# Editing an antibody Fv against a peptidase M10 domain

The starting design is an antibody Fv set against a peptidase M10 metallopeptidase domain-containing protein from the Parcubacteria group. All structures and outcomes here are computed, so each change in binding is a prediction rather than a measurement.

Target: MRWGGSTRYSTQWNAGISTWNALGRISIAPDTIWTYEDLRVSDVSIPDSGWSGRYRNSVGADTLQLNIFYMNRVTSARKQNIITHELGHALGLAHSISGNIMYASPITQTSLGTQDVSDYNYLWGI

Starting design: VH: EVKLVESGGGLVQPGGSLRLACATSGFPFEYFPMSWVRQPPGKALEWLGFIRTETKSYTTEYSASVKGRFTISRDNSQSSLYLQMNTLRAEDSATYYCARYQRKFTPELYYWGQGTLVTVSA VL: DIVMTQSPSSLAVSAGEKVTMNCKSSQSLLESGTQKNNLAWYQQKPGQSPKLLIYWASTRASGVPDRFTGSGSGTDFALTISSVQAEDLAVYYCKQSLASYTFGGGTKLEIK

Predicted starting complex, target first:
């Protein structure tokens, strides 16, 4: 999965990528001249949107928006959780149960849970 | 069912031009980058280039062997890929394939057409 | 351009035998940012279009039988067929995807 665009939350972005890349079935990496972009990250500022990060499936590249209005008000761990969660959606994972990155409610977990790993392996396994 | 069907091959004189088409069905064409690959009779495969999607403004990249002579284009409304070949030479004689990448996965060519034969001969 | 060299150019074996064919690149195919080797193997049966077998040097594509194994890293790669079957009659191509995509010259496998 190749990504383009930019975000001011680069530390948490790179940590989220490293977290999913540790599983090894899909490689998340920057787009190059010889590749094509699957995912575009951008920062937005939308008061009252109700969301901190949002993945959307789109024609061409999918989009991942980080809303600085909410993101600037949360801890570094929460920022990384939001980013890692949205990257999970970009990999095709749906919401999951408590104790997993893909849990729907606000949490600060930054490592994958058992169900996150199981769902990833189901989607990207041989 | 994903289908790729090349057409427009035939006999052409050296220095001439030819336009190949690749008609696609069974997938949302506009979502996918597309490649052209050729194979001279009895010889190895040669990648020619690719065209990206709307997100990258349909940018193209080419192999050194065809850069400046060949142009890849697409018509998303017709789900079709094209190869315009100009200044043809005898070494351009080959079967020409279109091929599709798999999104979010690898830059490898997962689906191929049957090919169309181009013969460049006096 | 990255030059891809395959060996041998052809070989013939009996069904059930193990074969190994080699692919060498003029540059390392290991991408530093991904730790992946950008090397794939394709199978082309007589009169057919190529089919992807292996990507990232050692990962089998969907539906590819377990008898096909890719190995190697950097500049030296191999495709092994552990027990050749009659349907494996084909030309096998390696391909680099690091820059400007290049195929090797192919290895023709014949079944005695």
């Amino acid at each position: 999965m190749r990504w383009g665009g930019s975000t001011r939350y680069s530390t948490q972005w790179n940590a989220g990528i490293s977290t999913w890349n540790a599983l090894g079935r899909i490689s998340i990496a920057p787009d190059t001249i010889w590749t094509y972009e699957d995912l575009r990250v951008s920062d937005v500022s939308i008061p009252d949107s109700g969301w901190s990060g949002r993945y959307r499936n789109s024609v061409g590249a999918d989009t991942l928006q980080l809303n600085i209005f909410y993101m600037n008000r949360v801890t570094s761990a929460r920022k990384q959780n939001i980013i890692t969660h949205e990257l999970g959606h970009a990999l095709g994972l749906a919401h999951s149960i408590s104790g997993n990155i893909m849990y729907a409610s606000p949490i600060t977990q930054t490592s994958l849970g058992t169900q996150d790993v199981s769902d990833y392996n189901y989607l990207w396994g041989i | 069912e994903v289908k790729l069907v090349e057409s427009g091959g035939g006999l052409v004189q050296p220095g001439g031009s030819l336009r190949l088409a690749c008609a696609t069905s069974g997938f949302p064409f506009e979502y996918f980058p597309m490649s052209w690959v050729r194979q001279p009779p009895g010889k190895a495969l040669e990648w020619l280039g690719f065209i990206r999607t709307e997100t990258k403004s349909y940018t193209t990249e080419y192999s050194a062997s065809v850069k400046g002579r060949f142009t890849i284009s697409r018509d998303n409304s017709q789900s079709s890929l094209y190869l315009q070949m100009n200044t043809l030479r005898a070494e351009d004689s080959a079967t020409y394939y279109c091929a599709r990448y798999q999104r979010k996965f690898t830059p490898e060519l997962y689906y191929w057409g049957q090919g169309t034969l181009v013969t460049v001969s006096a | 351009d990255i030059v891809m060299t395959q060996s041998p150019s052809s070989l013939a074996v009996s069904a059930g035998e193990k074969v190994t064919m080699n692919c060498k690149s003029s540059q390392s195919l290991l991408e530093s940012g991904t730790q992946k080797n950008n090397l794939a193997w394709y199978q082309q049966k007589p009169g057919q279009s190529p089919k992807l077998l292996i990507y990232w040097a050692s990962t089998r594509a969907s539906g590819v039988p377990d008898r096909f194994t890719g190995s190697g890293s950097g500049t030296d790669f191999a495709l092994t067929i552990s027990s050749v079957q009659a349907e494996d009659l084909a030309v096998y191509y390696c391909k680099q995807s690091l820059a400007s995509y290049t195929f090797g010259g192919g290895t023709k496998l014949e079944i005695k």

Numbering is sequential along each chain. Binder residues are marked VH or VL, and unmarked residues belong to the target.

The Fv wraps around a target loop carrying Trp34 and Tyr36. VH Trp47, VH Phe50 and CDR-L3 surround Trp34, while VH Pro33, Arg52 and Tyr101 meet Tyr36. In CDR-H3, VH Arg103 and VH Lys104 form salt bridges with Asp62, and VH Phe105 lies against Ile26 and Trp124. Each candidate is built from and compared with the reference, the best design so far.

## VH K56Y and Y101V

With VH K56Y and Y101V, the candidate ranks far worse and cannot be placed reliably. In the reference, VH Lys56 of CDR-H2 pairs with Asp31, and VH Tyr101 of CDR-H3 rests against Tyr36. Losing the charge, the aromatic contact or both could be responsible.

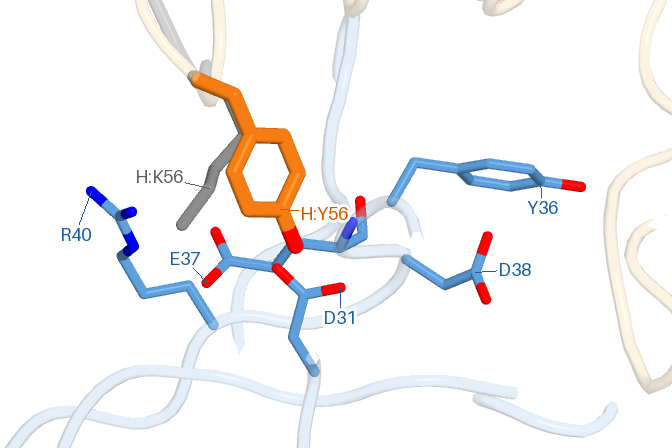
VH K56Y overlaid on the reference pose near Asp31, Glu37 and Arg40, with the old side chain gray, the new one orange and target residues blue. These views use one predicted model apiece and draw its polar contacts as dashes; the text counts only contacts that most of the models share.

## VH P28D, Y31D, P33V and T55S

The combination of VH P28D, Y31D, P33V and T55S ranks better and becomes the reference. In CDR-H1, VH Asp31 replaces the tyrosine's contact with Ser58 and Val59 by a hydrogen bond to the Gly60 backbone. VH Val33 keeps the Tyr36 contact, and VH position 28 stays off the target.

In CDR-H2, VH Ser55 gives up Gly60 and Ala61 and bonds to Arg40 through its backbone. VH Arg103 gains contacts with Ser58 and Gly60, while VH Lys56 loses its salt bridge. A better polar fit around Gly60 is plausible, but no single edit can be credited.

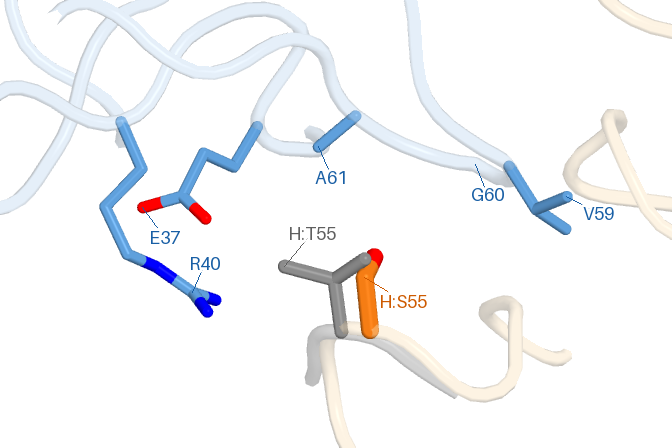
VH T55S beside Arg40, Gly60 and Ala61.

## VH D31I and R103F

VH D31I with R103F ranks far worse, leaving the pose uncertain. Both original side chains hydrogen-bond to the Gly60 backbone, and VH Arg103 also pairs with Asp62. Hydrophobic replacements can do neither, which probably leaves these polar groups poorly matched.

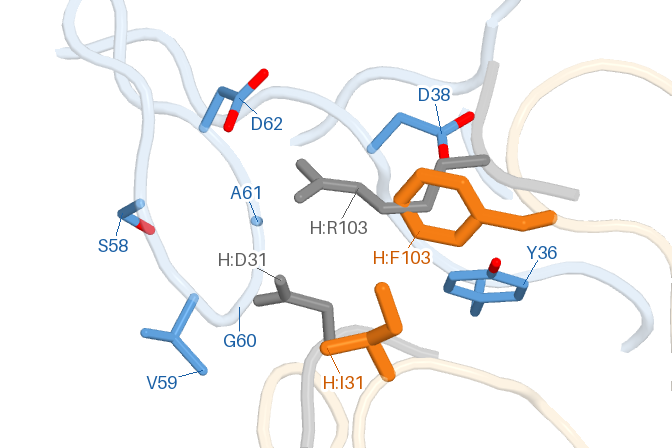
VH R103F and D31I near Ser58, Gly60 and Asp62.

## VH V33A and R103S

The candidate carrying VH V33A and R103S ranks far worse, and no dependable pose emerges. Alanine offers Tyr36 less surface than valine does. Serine is polar but short and uncharged, so it cannot reproduce the arginine's salt bridge with Asp62.

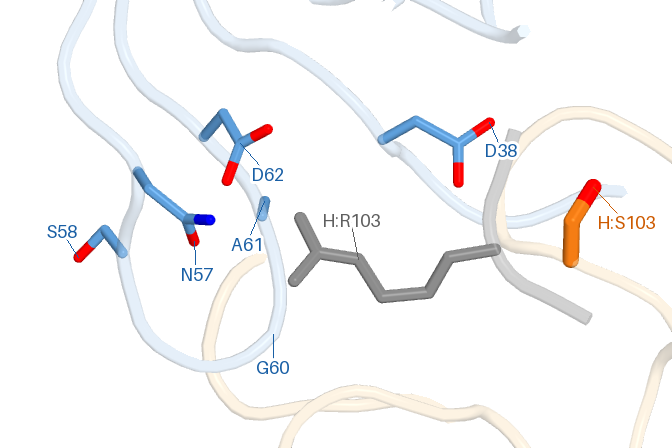
VH R103S overlaid on the reference pose near Ser58, Gly60 and Asp62.

## VH T53S, Y101W and P107F with VL Y101I

Together, VH T53S, Y101W and P107F and VL Y101I rank worse. VH Trp101 retains the Tyr36 contact and VH Phe107 now lies against Thr35 and Tyr36, but VH Ser53 only grazes Gly60. In CDR-L3, VL Ile101 loses both the tyrosine's packing against Trp34 and its hydrogen bond to that backbone. The added aromatic surface apparently fails to offset these losses.

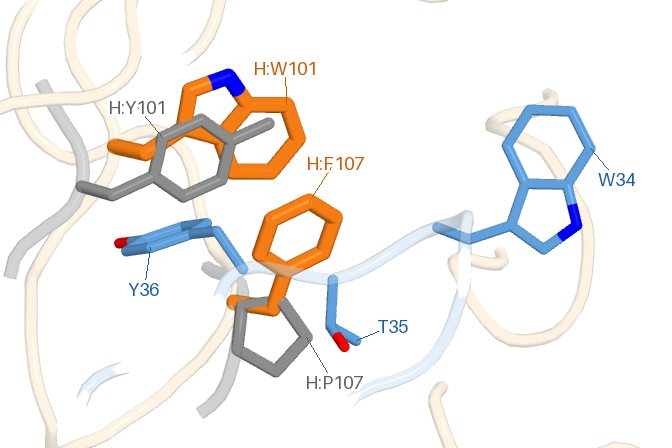
VH P107F and Y101W beside Trp34, Thr35 and Tyr36.

## VL R60E and A61G

VL R60E and A61G leave the ranking about the same, and the reference stands. Neither CDR-L2 position holds a steady contact before or after, which may be why even a charge reversal is tolerated.

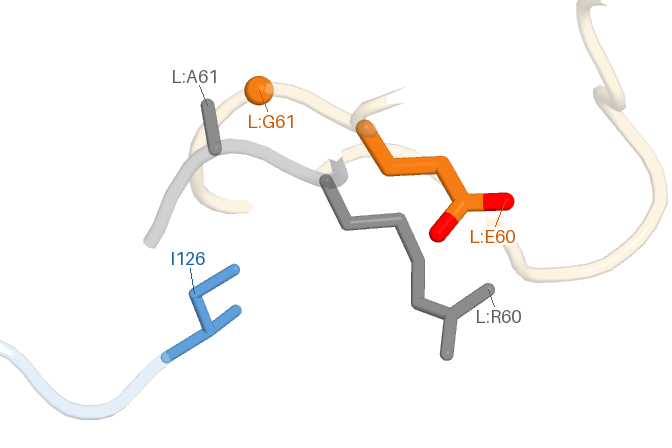
VL R60E and A61G shown with Ile126.

## VH D31Y and S55T with VL A99L and S100P

Combining VH D31Y and S55T with VL A99L and S100P gives a candidate that ranks far worse and has no trustworthy pose. The VH edits restore starting residues at positions that bond to Gly60 and Arg40 in the reference. The VL edits replace two small residues beside Trp34, where leucine could crowd the ring and proline could distort CDR-L3.

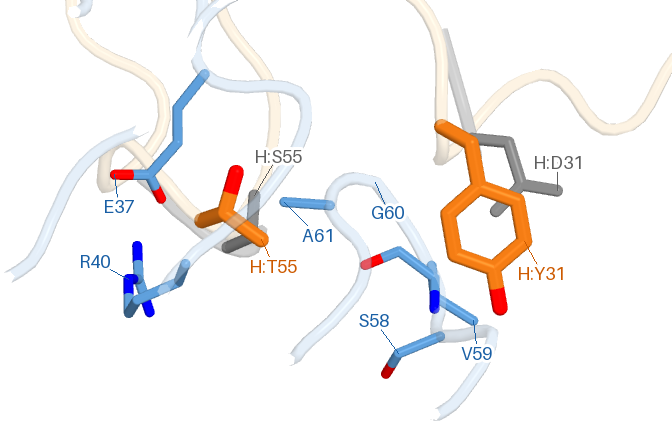
VH D31Y and S55T overlaid on the reference pose near Arg40, Val59 and Gly60.

## VH F50Y with VL W56Q

The pair VH F50Y and VL W56Q ranks far worse, and its placement is unresolved. VH Phe50 lines the Trp34 site, where an added hydroxyl may not fit. VL Trp56 only brushes Arg25 and Ser27 in this reference, though glutamine removes an aromatic surface from CDR-L2. Either edit could matter.

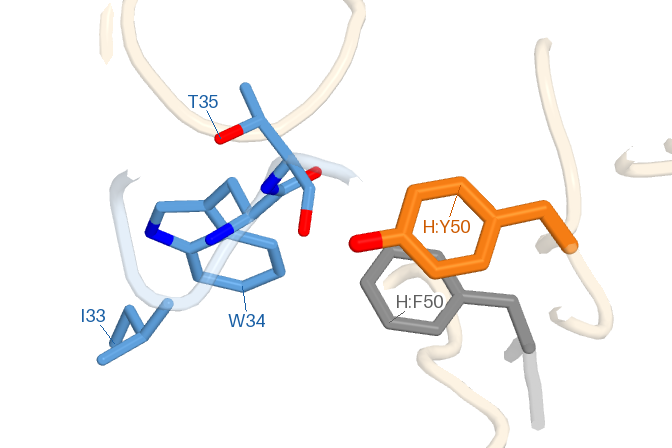
VH F50Y beside Ile33, Trp34 and Thr35.

## VH V33S, R52K and Y101F with VL R60K

With VH V33S, R52K and Y101F and VL R60K, the design ranks far worse. VH Ser33 and Phe101 still meet Tyr36, VH Lys52 keeps the backbone bonds to Ile33 and Thr35 and adds Thr32, and VL Lys60 stays clear. Elsewhere, VH Glu30, Asp31 and Thr53 lose their hold on Val59 and Gly60. This may contribute, but the contacts do not fully explain so large a drop.

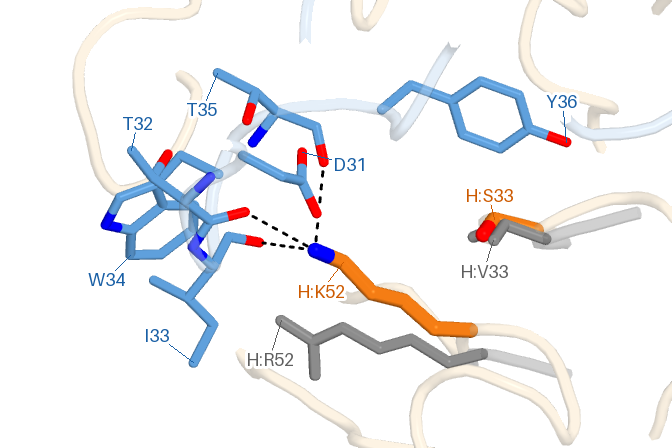
VH R52K and V33S near Ile33, Thr35 and Tyr36, with the reference overlaid on the new pose.

## VH D31Y, Y101G and R103G with VL S100P

VH D31Y, Y101G and R103G plus VL S100P rank far worse, and the pose moves. VH Gly101 loses Tyr36, while VH Gly103 loses the Asp62 salt bridge and the bonds to Ser58 and Gly60. VH Tyr31 reaches Tyr36, Val59 and Gly60, and VL Pro100 still touches Trp34. The glycines probably both strip away anchors and loosen CDR-H3.

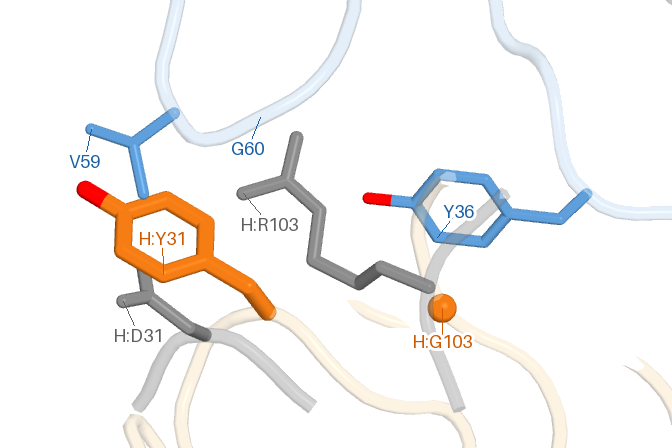
VH R103G and D31Y near Tyr36, Val59 and Gly60, with the reference overlaid on the new pose.

## VH P107D with VL N38D

Introducing VH P107D and VL N38D yields a candidate that ranks better and takes over as the reference. VH Pro107 only skims Trp34 and Tyr36, whereas the aspartate forms a salt bridge with Arg2 and contacts Thr35. VH Phe105 also gains Ile126, although VH Ser55 loses its Arg40 bond. The new charge pair is the likeliest explanation, but an indirect effect of the CDR-L1 edit, which makes no steady contact, cannot be excluded.

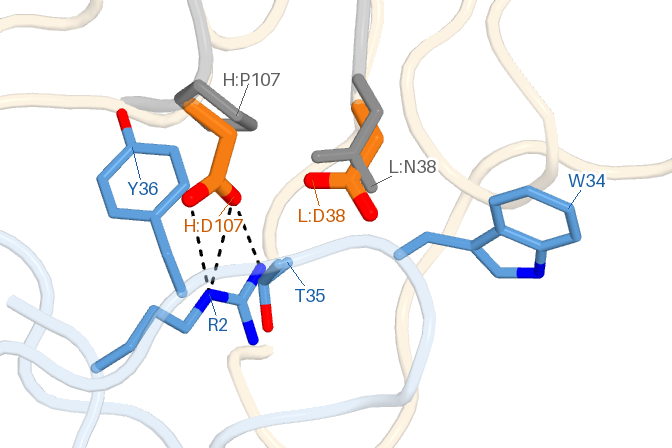
VH P107D and VL N38D shown with Arg2, Thr35 and Tyr36.

## VH K56W, Y101V and R103S with VL Y55I

The set VH K56W, Y101V and R103S with VL Y55I ranks far worse and finds no reliable position. It removes positive charges near Glu37 and Asp62 and the ring beside Tyr36. It also replaces a VL framework tyrosine that lightly touches Arg25 and Ile126. These effects cannot be separated, although every candidate lacking VH Arg103 has dropped sharply.

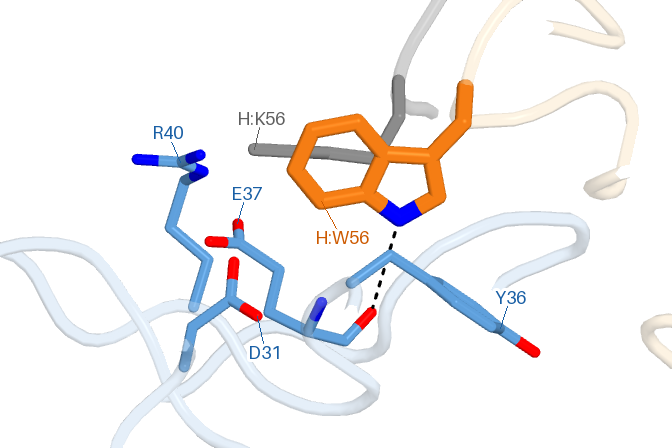
VH K56W near Asp31, Glu37 and Arg40.

## VH T106I with VL L98T

VH T106I paired with VL L98T ranks far worse, with the binding mode left in doubt. VH Thr106 bonds to Tyr36 through its backbone, and VL Leu98 makes only a glancing contact with Trp34. These contacts do not explain the result, and the two side chains may instead support the shapes of CDR-H3 and CDR-L3.

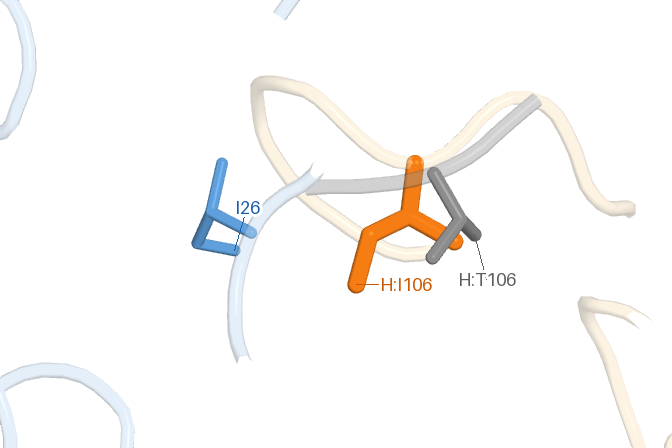
VH T106I shown with Ile26.

## VH D31N and Y101L

The candidate with VH D31N and Y101L ranks worse. VH Asn31 keeps the Gly60 backbone bond but loses contact with Val59, and VH Leu101 still meets Tyr36. VH Arg103 loses its Ser58 bond and its packing against Gly60. The missing charge or ring may unsettle this region even though the main contacts survive.

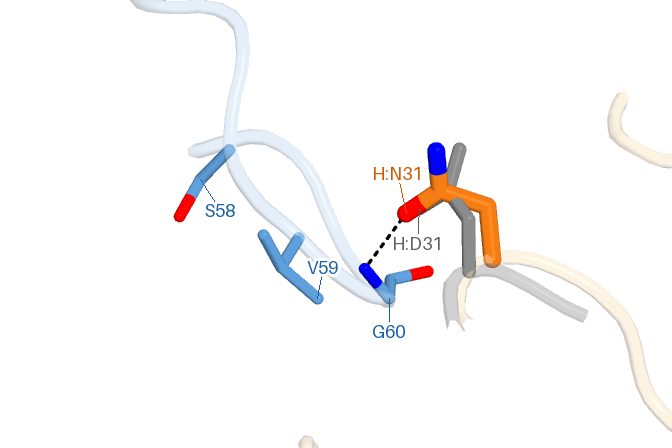
VH D31N beside Ser58, Val59 and Gly60.

## VH Q102F and K104E

After VH Q102F and K104E, the design ranks far worse and cannot be positioned with confidence. VH Gln102 hardly reaches Tyr36, but VH Lys104 pairs with Asp62, bonds to Tyr55 and the Ala90 backbone, and contacts Met1 and Asp38. Glutamate would put a negative charge near two aspartates, making it the more likely cause.

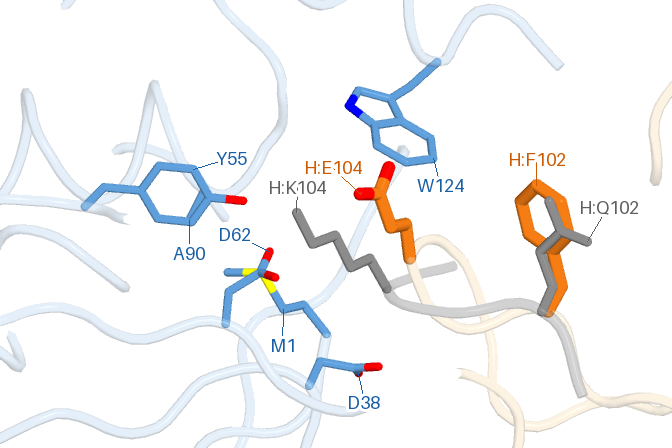
VH K104E and Q102F overlaid on the reference pose near Asp38, Tyr55 and Asp62.

## VH E30D with VL Y55L, W56Y and R60H

VH E30D with VL Y55L, W56Y and R60H ranks about level with the reference, which is retained. The shorter VH Asp30 draws back from Val59, and VL Leu55 and His60 lose faint contacts. VL Tyr56 keeps only Ser27 of the tryptophan's contacts with Arg25, Ile26 and Ser27. These edge positions seem tolerant, or their losses are offset by new contacts from VH Ser55 and Asp107.

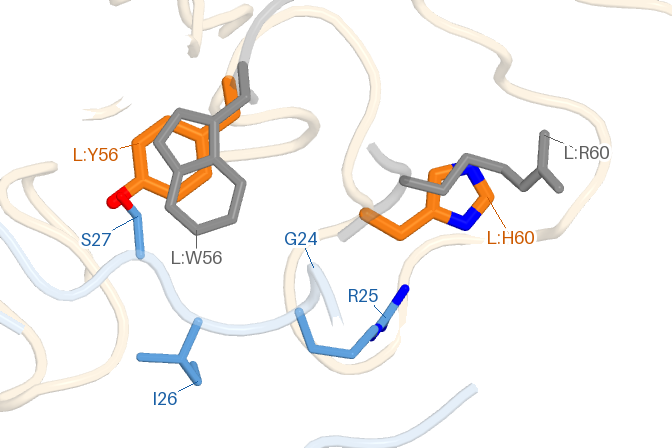
VL W56Y and R60H beside Arg25, Ile26 and Ser27.

## VH S55Y with VL W56Y

With VH S55Y and VL W56Y, the candidate ranks better and replaces the reference. Where serine only skirts Val59, Gly60 and Ala61, VH Tyr55 lies against Glu37, Gly60 and Ala61 and hydrogen-bonds to Glu37 and Arg40. Neighbouring VH Lys56 gains a salt bridge with Glu37.

VL Tyr56 gives up Arg25, keeps Ile26 and Ser27, and bonds to the Ser27 backbone. Both tyrosines combine ring packing with polar bonding, which plausibly suits these mixed surfaces, though neither edit is tested alone.

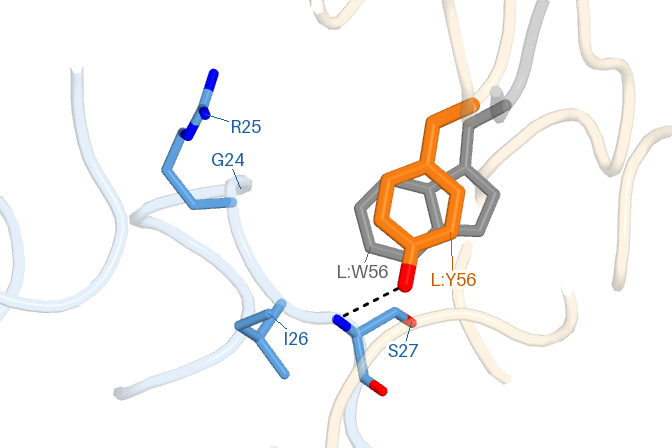
VL W56Y beside Arg25, Ile26 and Ser27.

## The final design

The last reference is the best design overall and ranks far better than the start, with a confidently predicted interface. It carries VH P28D, Y31D, P33V, T55Y and P107D, and VL N38D and W56Y.

Final design: VH: EVKLVESGGGLVQPGGSLRLACATSGFDFEDFVMSWVRQPPGKALEWLGFIRTEYKSYTTEYSASVKGRFTISRDNSQSSLYLQMNTLRAEDSATYYCARYQRKFTDELYYWGQGTLVTVSA VL: DIVMTQSPSSLAVSAGEKVTMNCKSSQSLLESGTQKNDLAWYQQKPGQSPKLLIYYASTRASGVPDRFTGSGSGTDFALTISSVQAEDLAVYYCKQSLASYTFGGGTKLEIK

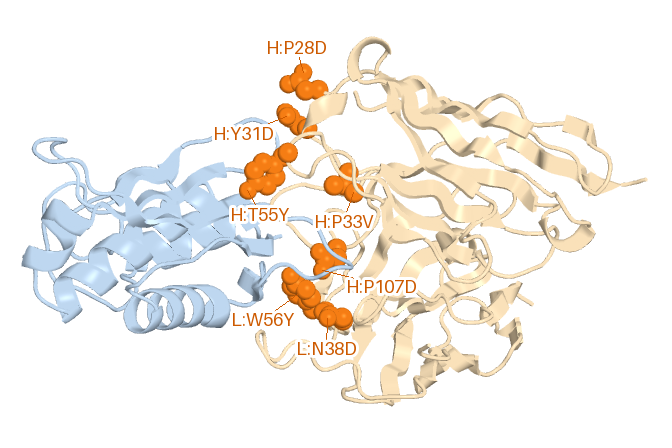
The final complex, with the target pale blue, the binder pale orange and side chains that differ from the start as orange spheres.

## What the target wants

The predictions favor a snug enclosure of Trp34 and Tyr36 by VH Val33, Trp47, Phe50 and Tyr101 and by VL Ser100 and Tyr101, with VH Arg52 bonding to the target loop's backbone. They also favor matched charges: VH Arg103 and Lys104 at Asp62, VH Lys56 at Glu37, and VH Asp107 and VL Glu31 at Arg2. Aromatic VH Phe105 covers Ile26 and Trp124, while tyrosines at VH 55 and VL 56 supply both packing and hydrogen bonds.

Candidates fare worse when they remove the positive charges of CDR-H3, replace VH Asp31 or Tyr101, or alter the residues around Trp34. Peripheral positions such as VL 60 and 61 appear more forgiving. Because every edit is tested in combination, these preferences for individual positions remain inferences.